A surface that mixes charged side chains, nonpolar groups and exposed backbone sets a binder a chemical problem: it has to cover the greasy parts while replacing the water it strips from the polar ones. The site considered here, on a bacterial GNAT family N-acetyltransferase, is such a surface, and the binder is a nanobody (VHH). All structures and effects on binding come from computer models, and none has been tested by experiment.

Target sequence: MVSNNGFQAGIWYRGDLAGIIGLHSMDSTNKSTSIGYWLGEGHQGKGIMTKVTKALVEYIFTELNLNRVEIRCAENNYKSRAIPERLGFTKEGTLRETEWLYDHYVNHIVYGMVASQWKGHKR

Starting nanobody: QVQLVESGGGLVQAEGSLRLSCLVSGDVDVSLAMGWYRQAPGKQREFVARINAFGGTEYADSVRGRFTISKDNSKKTLYLQMGSLQPEDTAVYYCRLLSDGDYWGQGTQVTVSS

Here is the predicted structure of the unmutated complex.
């Protein structure tokens, strides 16, 4: 079976690269994926990544028909964590010591949204 | 200046109902996630309910089935309909909006007598 590794796209604002966003670890069997992003310096706090992430979540549920979207953020990266929190993702837990960073391990916070939670009141 | 102002709290008998409102004023994006939190005396503030940026809702297990969160973006108002109230629901209830900042209301007291 050929593994689907997702894609990445650049986000351009007024001619500058504002950030990168993409899908990782696409699991077509279990209908789940994760969103990863990087915010360009000088464009942090402008709300661009929140808007783009919101649009990508819409696309994942409407066009890709997946069941689950996940965002993992380093525990102390409050700017990255703010994006799923602004969108109302569920904080599902902490992956302890999941990344070695220079000279120590760091924890990751797992944020999730499932399709049943996504629009809950469609009817 | 962004402000969140809760109203609708008060004293109510057990099994009663209350409806809380949170009016948002100022230049802020109310389409993002909003929620209700509560703090009982001597306890840490705890999550009650959230409505996400897509319209879906989530509830703490202790209130699921009894409370209903809703929002009217045109009126910039978040609501919490609380039914089957119990003394354990007694707390100060806070409205929250996470947008370009982390905004909280000053809270409204809910007291449920037995």
């Amino acid at each position: 079976m050929v593994s689907n590794n997702g894609f990445q796209a650049g986000i351009w604002y007024r001619g500058d690269l504002a950030g990168i966003i993409g899908l990782h670890s696409m699991d077509s069997t279990n209908k789940s994926t994760s969103i990863g992003y990087w915010l360009g310096e000088g464009h942090q706090g402008k709300g661009i990544m929140t808007k783009v992430t919101k649009a990508l979540v819409e696309y994942i549920f409407t066009e890709l028909n997946l069941n689950r979207v996940e965002i993992r953020c380093a525990e102390n990266n409050y700017k990255s964590r703010a994006i799923p929190e602004r969108l109302g993702f569920t904080k599902e837990g902490t992956l302890r010591e999941t990344e070695w960073l220079y000279d120590h391990y760091v924890n990751h916070i797992v944020y999730g949204m499932v399709a049943s939670q996504w629009k809950g009141h469609k009817r | 200046q962004v402000q969140l102002v809760e109203s609708g709290g008060g004293l109510v008998q057990a099994e009663g109902s209350l409806r809380l409102s949170c009016l948002v004023s100022g230049d802020v994006d109310v389409s993002l996630a909003m929620g209700w939190y509560r703090q009982a005396p001597g306890k840490q503030r705890e999550f009650v309910a959230r409505i996400n940026a897509f319209g879906g809702t989530e509830y703490a297990d202790s209130v699921r089935g009894r409370f209903t969160i809703s929002k009217d973006n045109s009126k910039k108002t978040l609501y919490l309909q609380m039914g089957s109230l119990q003394p354990e629901d007694t707390a100060v209830y806070y409205c929250r909006l996470l947008s370009d900042g982390d905004y909280w209301g000053q809270g409204t007291q809910v007291t449920v007598s037995s």

Numbering is sequential along each chain rather than following an antibody scheme. On the target, K54, E58, E85 to L87, Q117 and W118 lie in helices, T90 and M113 in strands, and G88, F89, K119 and G120 in loops. Mutations are always in the nanobody, and each step is compared with the parent sequence, meaning the best design up to that point.

With L32I/N52V, the modelled interface deteriorates sharply, and no reliable binding pose emerges. In the parent, L32 of CDR1 rests against target R86, while N52 of CDR2 lies on target G88 and M113 and hydrogen-bonds to the backbone of Q117 and W118. Valine cannot make those side-chain bonds, although the branching change in isoleucine may also matter.

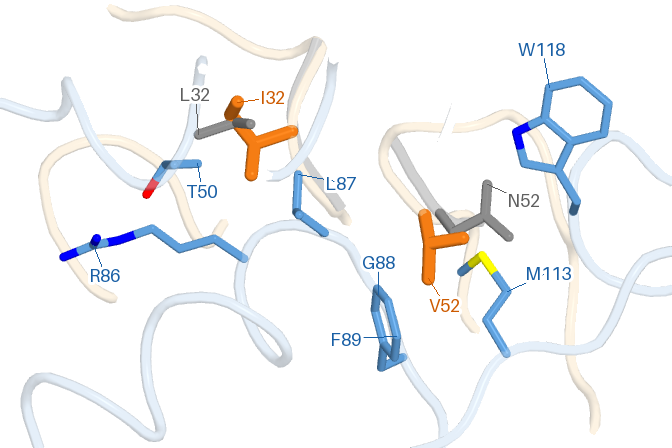
L32I/N52V overlaid on the parent pose near R86, G88 and W118, with old side chains gray, new ones orange and target residues blue. The close-ups each come from a single predicted structure, whose polar contacts are dashed; the text goes by what most predictions agree on, which may be fewer bonds.

A33L/F54Y also brings a large deterioration, leaving the nanobody's placement uncertain. A33 in CDR1 normally forms a backbone-to-backbone hydrogen bond with target R86, and F54 in CDR2 lies against target K54, V57, E58, M113 and W118. Both replacements are larger, so crowding at either site is plausible.

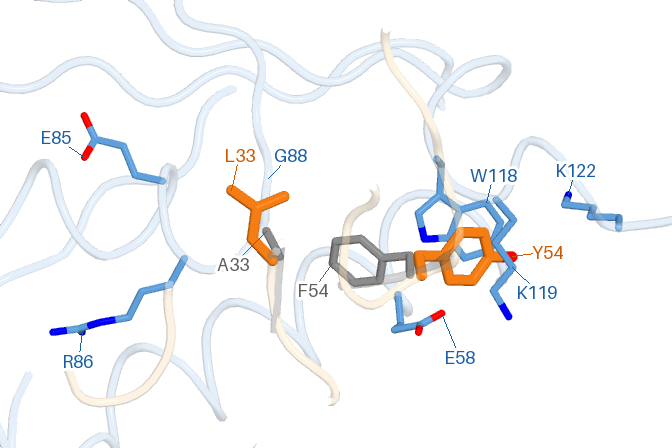
A33L/F54Y overlaid on the parent pose near target E58, R86 and W118.

T57D/E58D improves the modelled interface and becomes the parent sequence. In CDR2, T57 only grazes target Q117, and D57 has no lasting contact. The nanobody's E58 packs and hydrogen-bonds with target T90, whereas the shorter D58 just brushes T90 and Q117. These thinner contacts do not explain the gain.

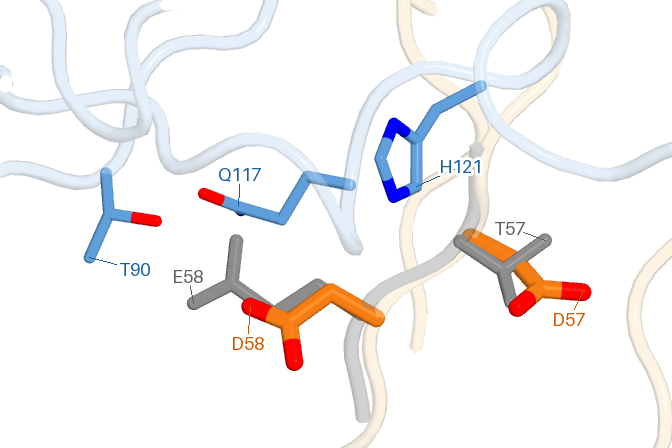
T57D/E58D with target T90, Q117 and H121.

Under N52Q/F54Y the interface deteriorates badly, and the model finds no dependable pose. In this parent, N52 bonds to the backbone of target Q117, and F54 supplements its packing with a backbone hydrogen bond to target K119. Glutamine keeps the amide but holds it one carbon farther out, which may spoil the geometry, and tyrosine's hydroxyl needs room and a partner of its own.

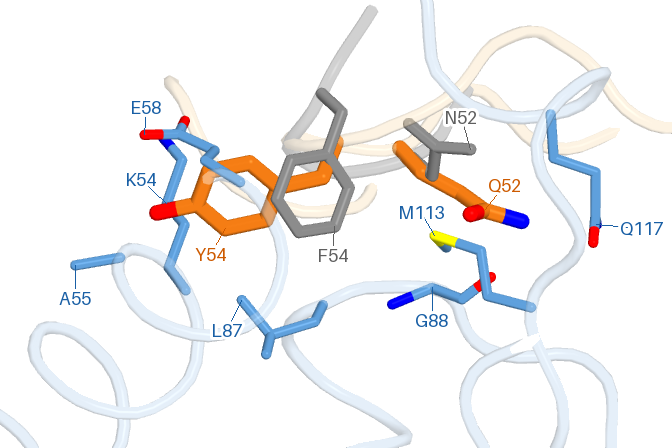
N52Q/F54Y overlaid on the parent pose near target K54, E58 and Q117.

G55A/S99L causes a steep deterioration, with no convincing complex. G55 in CDR2 only skims target K119, and S99 in CDR3 bonds through its backbone to target R86. Glycine may allow a turn that other residues strain, or leucine may disturb the backbone beside R86.

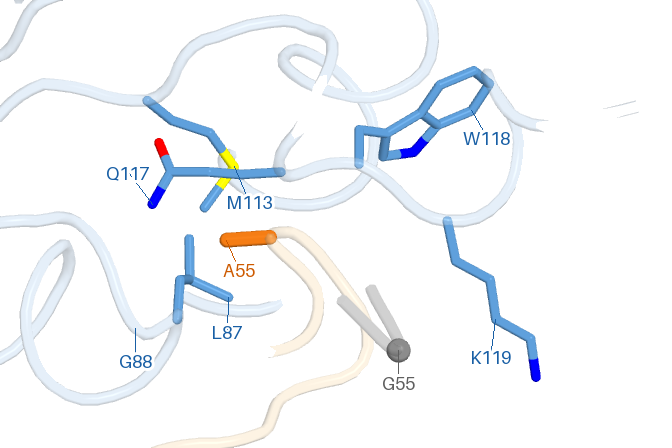
G55A overlaid on the parent pose near target W118 and K119.

For N52H/F54M, the modelled interface deteriorates heavily and the pose is unresolved. Histidine puts a ring where a small amide sits against target G88 and M113, and methionine replaces the flat ring beside target W118 with a flexible chain. Either could be responsible.

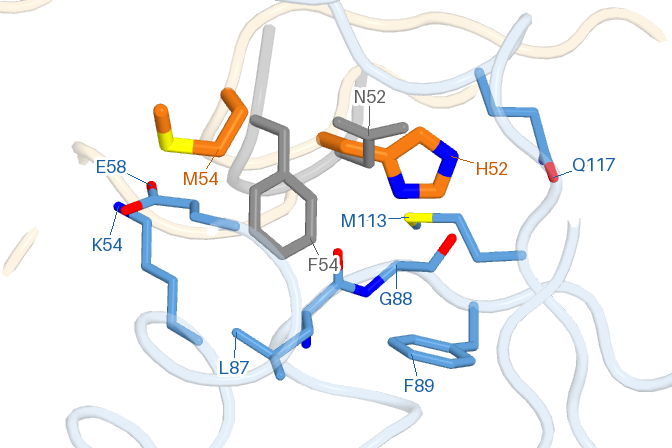
N52H/F54M overlaid on the parent pose near target K54, G88 and M113.

L98D alone makes the interface deteriorate severely, with no trustworthy pose. L98 in CDR3 packs against target E85 and R86, whose side chains offer carbon stems as well as charged tips. Aspartate probably gives up that nonpolar contact and brings a negative charge too near E85, despite the neighbouring arginine.

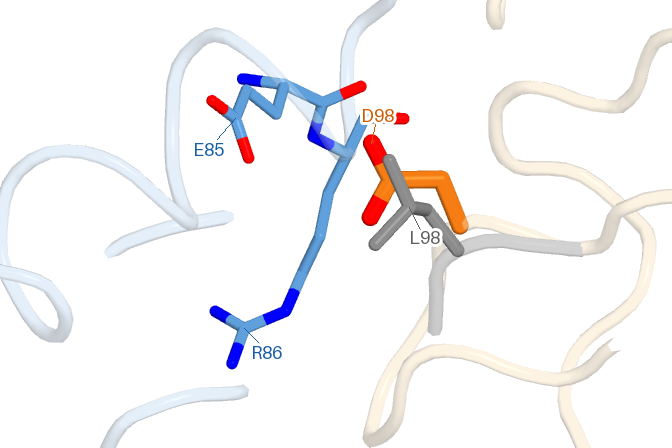
L98D overlaid on the parent pose near target E85 and R86.

A large deterioration follows F54L/S99Q, and the nanobody has no well-defined placement. Leucine presents a branched shape to the target patch around V57, M113 and W118. Glutamine retains the backbone atoms that S99 uses to bond with target R86, but its longer side chain could shift them.

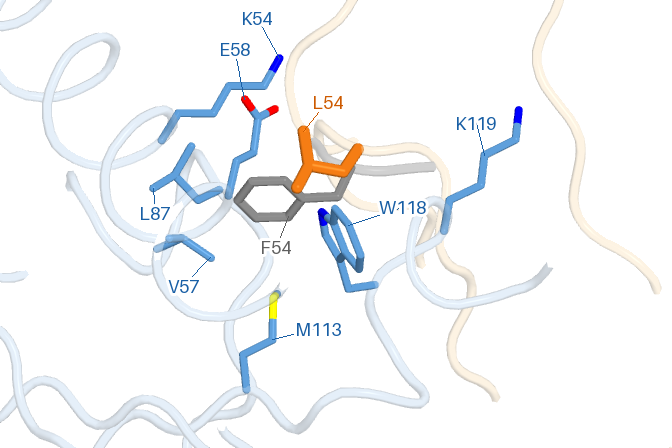
F54L overlaid on the parent pose near target V57, M113 and W118.

With F54A the modelled interface improves, and the mutation is carried forward. Alanine packs only on target W118, giving up the ring's other contacts and the backbone bond to K119. Elsewhere in the nanobody, A33 now packs on target R86 and N52 on target W118. Removing the ring may let the loops settle closer, so a residue with many contacts need not be the best fit.

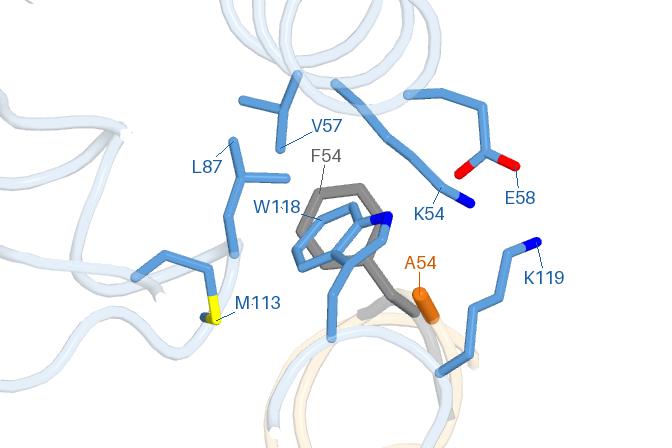
F54A with target K54, V57, E58, M113 and W118.

L32D/A54Y makes the interface deteriorate greatly, and no pose is predicted with confidence. Aspartate might seem a natural partner for target R86, but it removes the leucine that packs there. Tyrosine simultaneously returns bulk beside target W118, so the two effects cannot be separated.

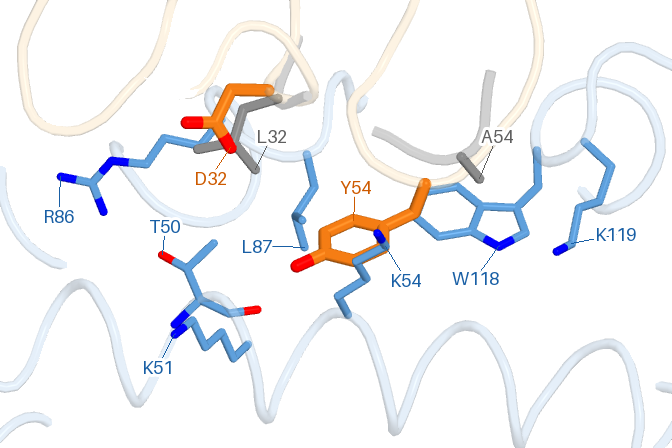
L32D/A54Y overlaid on the parent pose near target R86 and W118.

The modelled interface deteriorates sharply with L32F/G55S, which yields no settled pose. Phenylalanine may be too broad for leucine's place on target R86. Serine adds a side chain where G55 passes lightly over target W118, K119 and G120, and could restrict the loop.

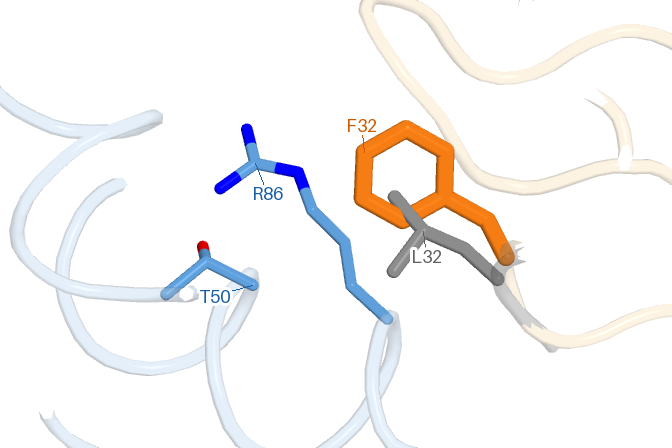
L32F overlaid on the parent pose near target T50 and R86.

D58E/L98P improves the interface and gives a new parent sequence. D58 hydrogen-bonds to target T90 by this stage, but the restored glutamate reaches both T90 and Q117 and also packs on T90. Proline keeps leucine's contacts with target E85 and R86 and may stiffen CDR3, though A33 loses its packing on R86. The glutamate's reach is the visible gain, but either mutation could contribute.

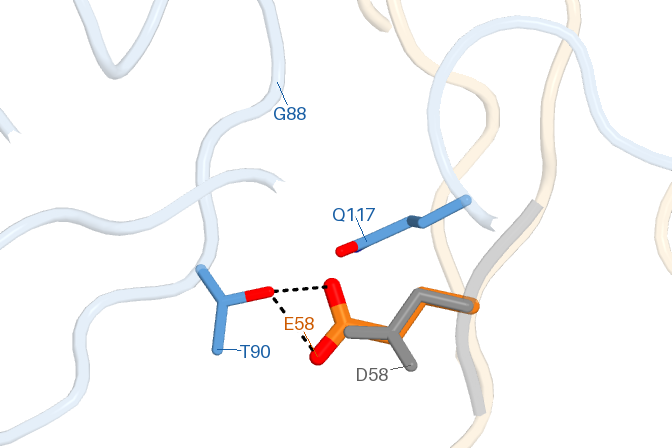
D58E with target G88, T90 and Q117.

With A33Q/A53F the interface deteriorates greatly, and the nanobody adopts a different pose. Q33 packs on target R86 but loses the backbone bond made by A33. In CDR2, A53 uses its backbone to bond with target K54 and L87, whereas F53 bonds to R86 instead and spreads over K54, L87, W118 and H121. The added bulk appears to displace the original backbone pairing.

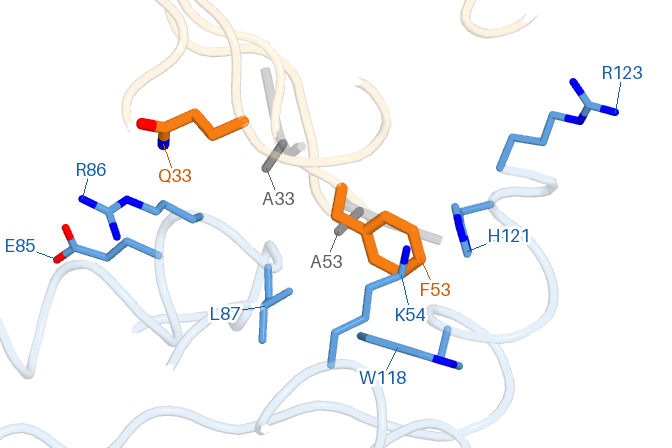
A33Q/A53F with target K54, R86, L87 and W118.

R96K/S99I leads to a deterioration of the modelled interface. R96 in CDR3 forms a salt bridge with target E85, while lysine, despite its matching charge, keeps no steady contact. I99 loses the backbone bond to target R86 and scarcely reaches it. The nanobody's D102 also ends up near target E85, suggesting repulsion on top of the lost attraction.

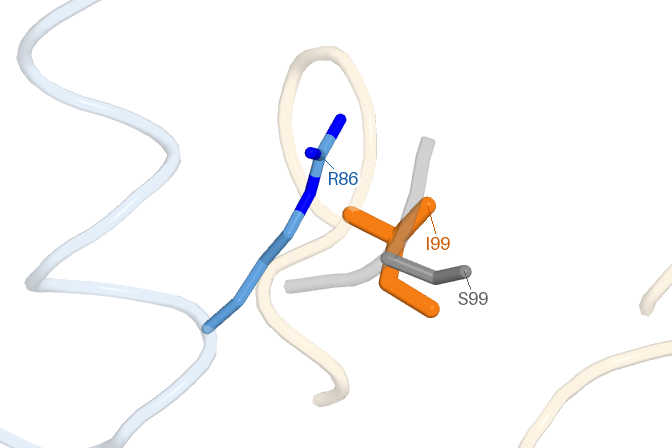
S99I with target R86.

A54Y/P98L deteriorates the interface drastically, leaving no credible pose. Tyrosine replaces the methyl group resting on target W118, and leucine replaces the proline on target E85 and R86. Earlier parents accommodate L98, which casts suspicion on tyrosine without isolating it.

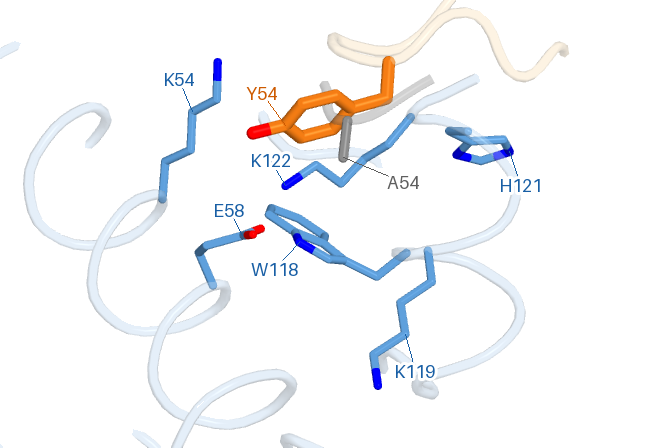
A54Y with target K54, E58, W118 and K119.

The modelled interface also deteriorates with E58W/Y59N. Tryptophan packs on target Q117 but loses glutamate's hydrogen bonds to T90 and Q117, probably a poor trade at this polar edge. Position 59 of CDR2 has no persistent target contact either way, so any effect there is likely indirect.

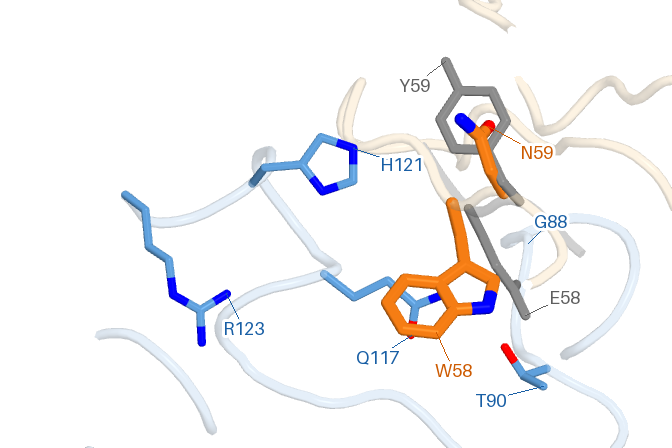
E58W/Y59N with target T90, Q117 and H121.

G56Q/P98E produces a large deterioration and no reliable complex. G56 in CDR2 pairs its backbone with that of target W118, an approach that a side chain could hinder. Glutamate at position 98, like aspartate before it, would place an acid beside target E85.

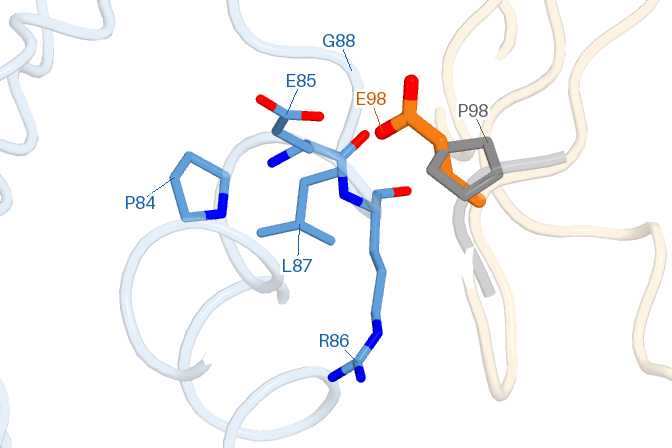
P98E overlaid on the parent pose near target E85 and R86.

With A54R/P98L, the interface deteriorates strongly and the pose is again indeterminate. Arginine puts a long, charged chain where alanine meets target W118, with target K54 and K119 nearby. Crowding or repulsion is plausible, although losing the proline on target E85 and R86 may contribute.

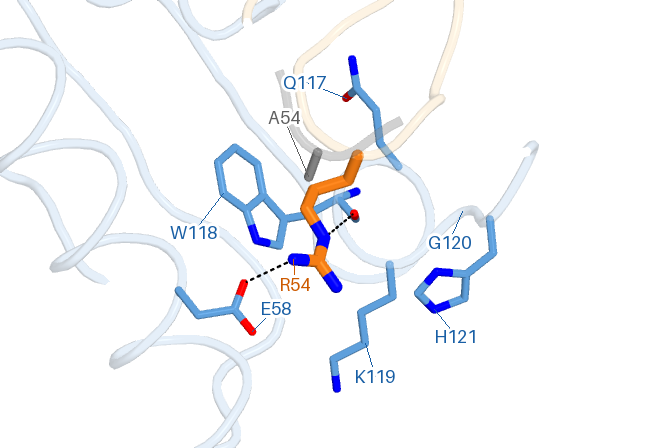
A54R with target E58, W118 and K119.

The best design overall is the one produced by D58E/L98P. It differs from the start by F54A/T57D/L98P, with E58 back in place, and its confidently modelled interface is greatly improved over the starting one.

Final nanobody: QVQLVESGGGLVQAEGSLRLSCLVSGDVDVSLAMGWYRQAPGKQREFVARINAAGGDEYADSVRGRFTISKDNSKKTLYLQMGSLQPEDTAVYYCRLPSDGDYWGQGTQVTVSS

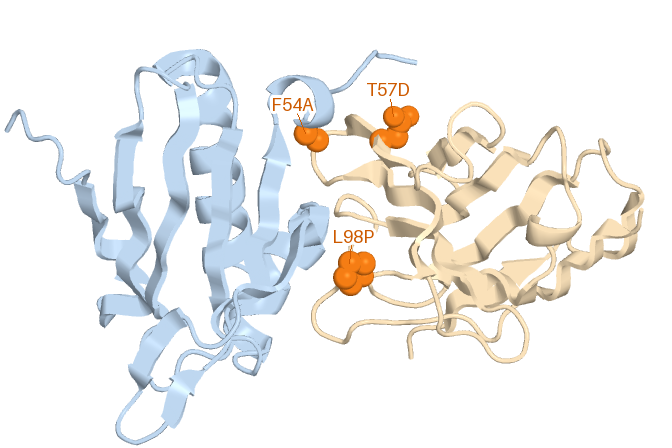
The final complex, with the target pale blue, the nanobody pale orange and side chains that differ from the start as orange spheres.

For this target, the predictions favor a close fit held largely by hydrogen bonds involving the backbone. The nanobody's A33 and S99 bond to target R86, A53 to target K54 and L87, and G56 to target W118, and small residues appear to suit all these positions. Position 54 does best as alanine against target W118.

Among the polar side chains, the models favor R50 reaching the backbone of target F89, the short amide of N52 on the backbone of target Q117 and W118, E58 spanning target T90 and Q117, and R96 pairing with target E85. Position 98 suits a nonpolar residue, proline or leucine, over target E85 and R86.

The changes to avoid are an acid at nanobody position 98, bulk at 33, 53, 54 or 99, and replacement of L32, N52, G55 or G56. Only the preferences at 54 and 98 are supported by single mutations, so the others remain inferences from paired changes.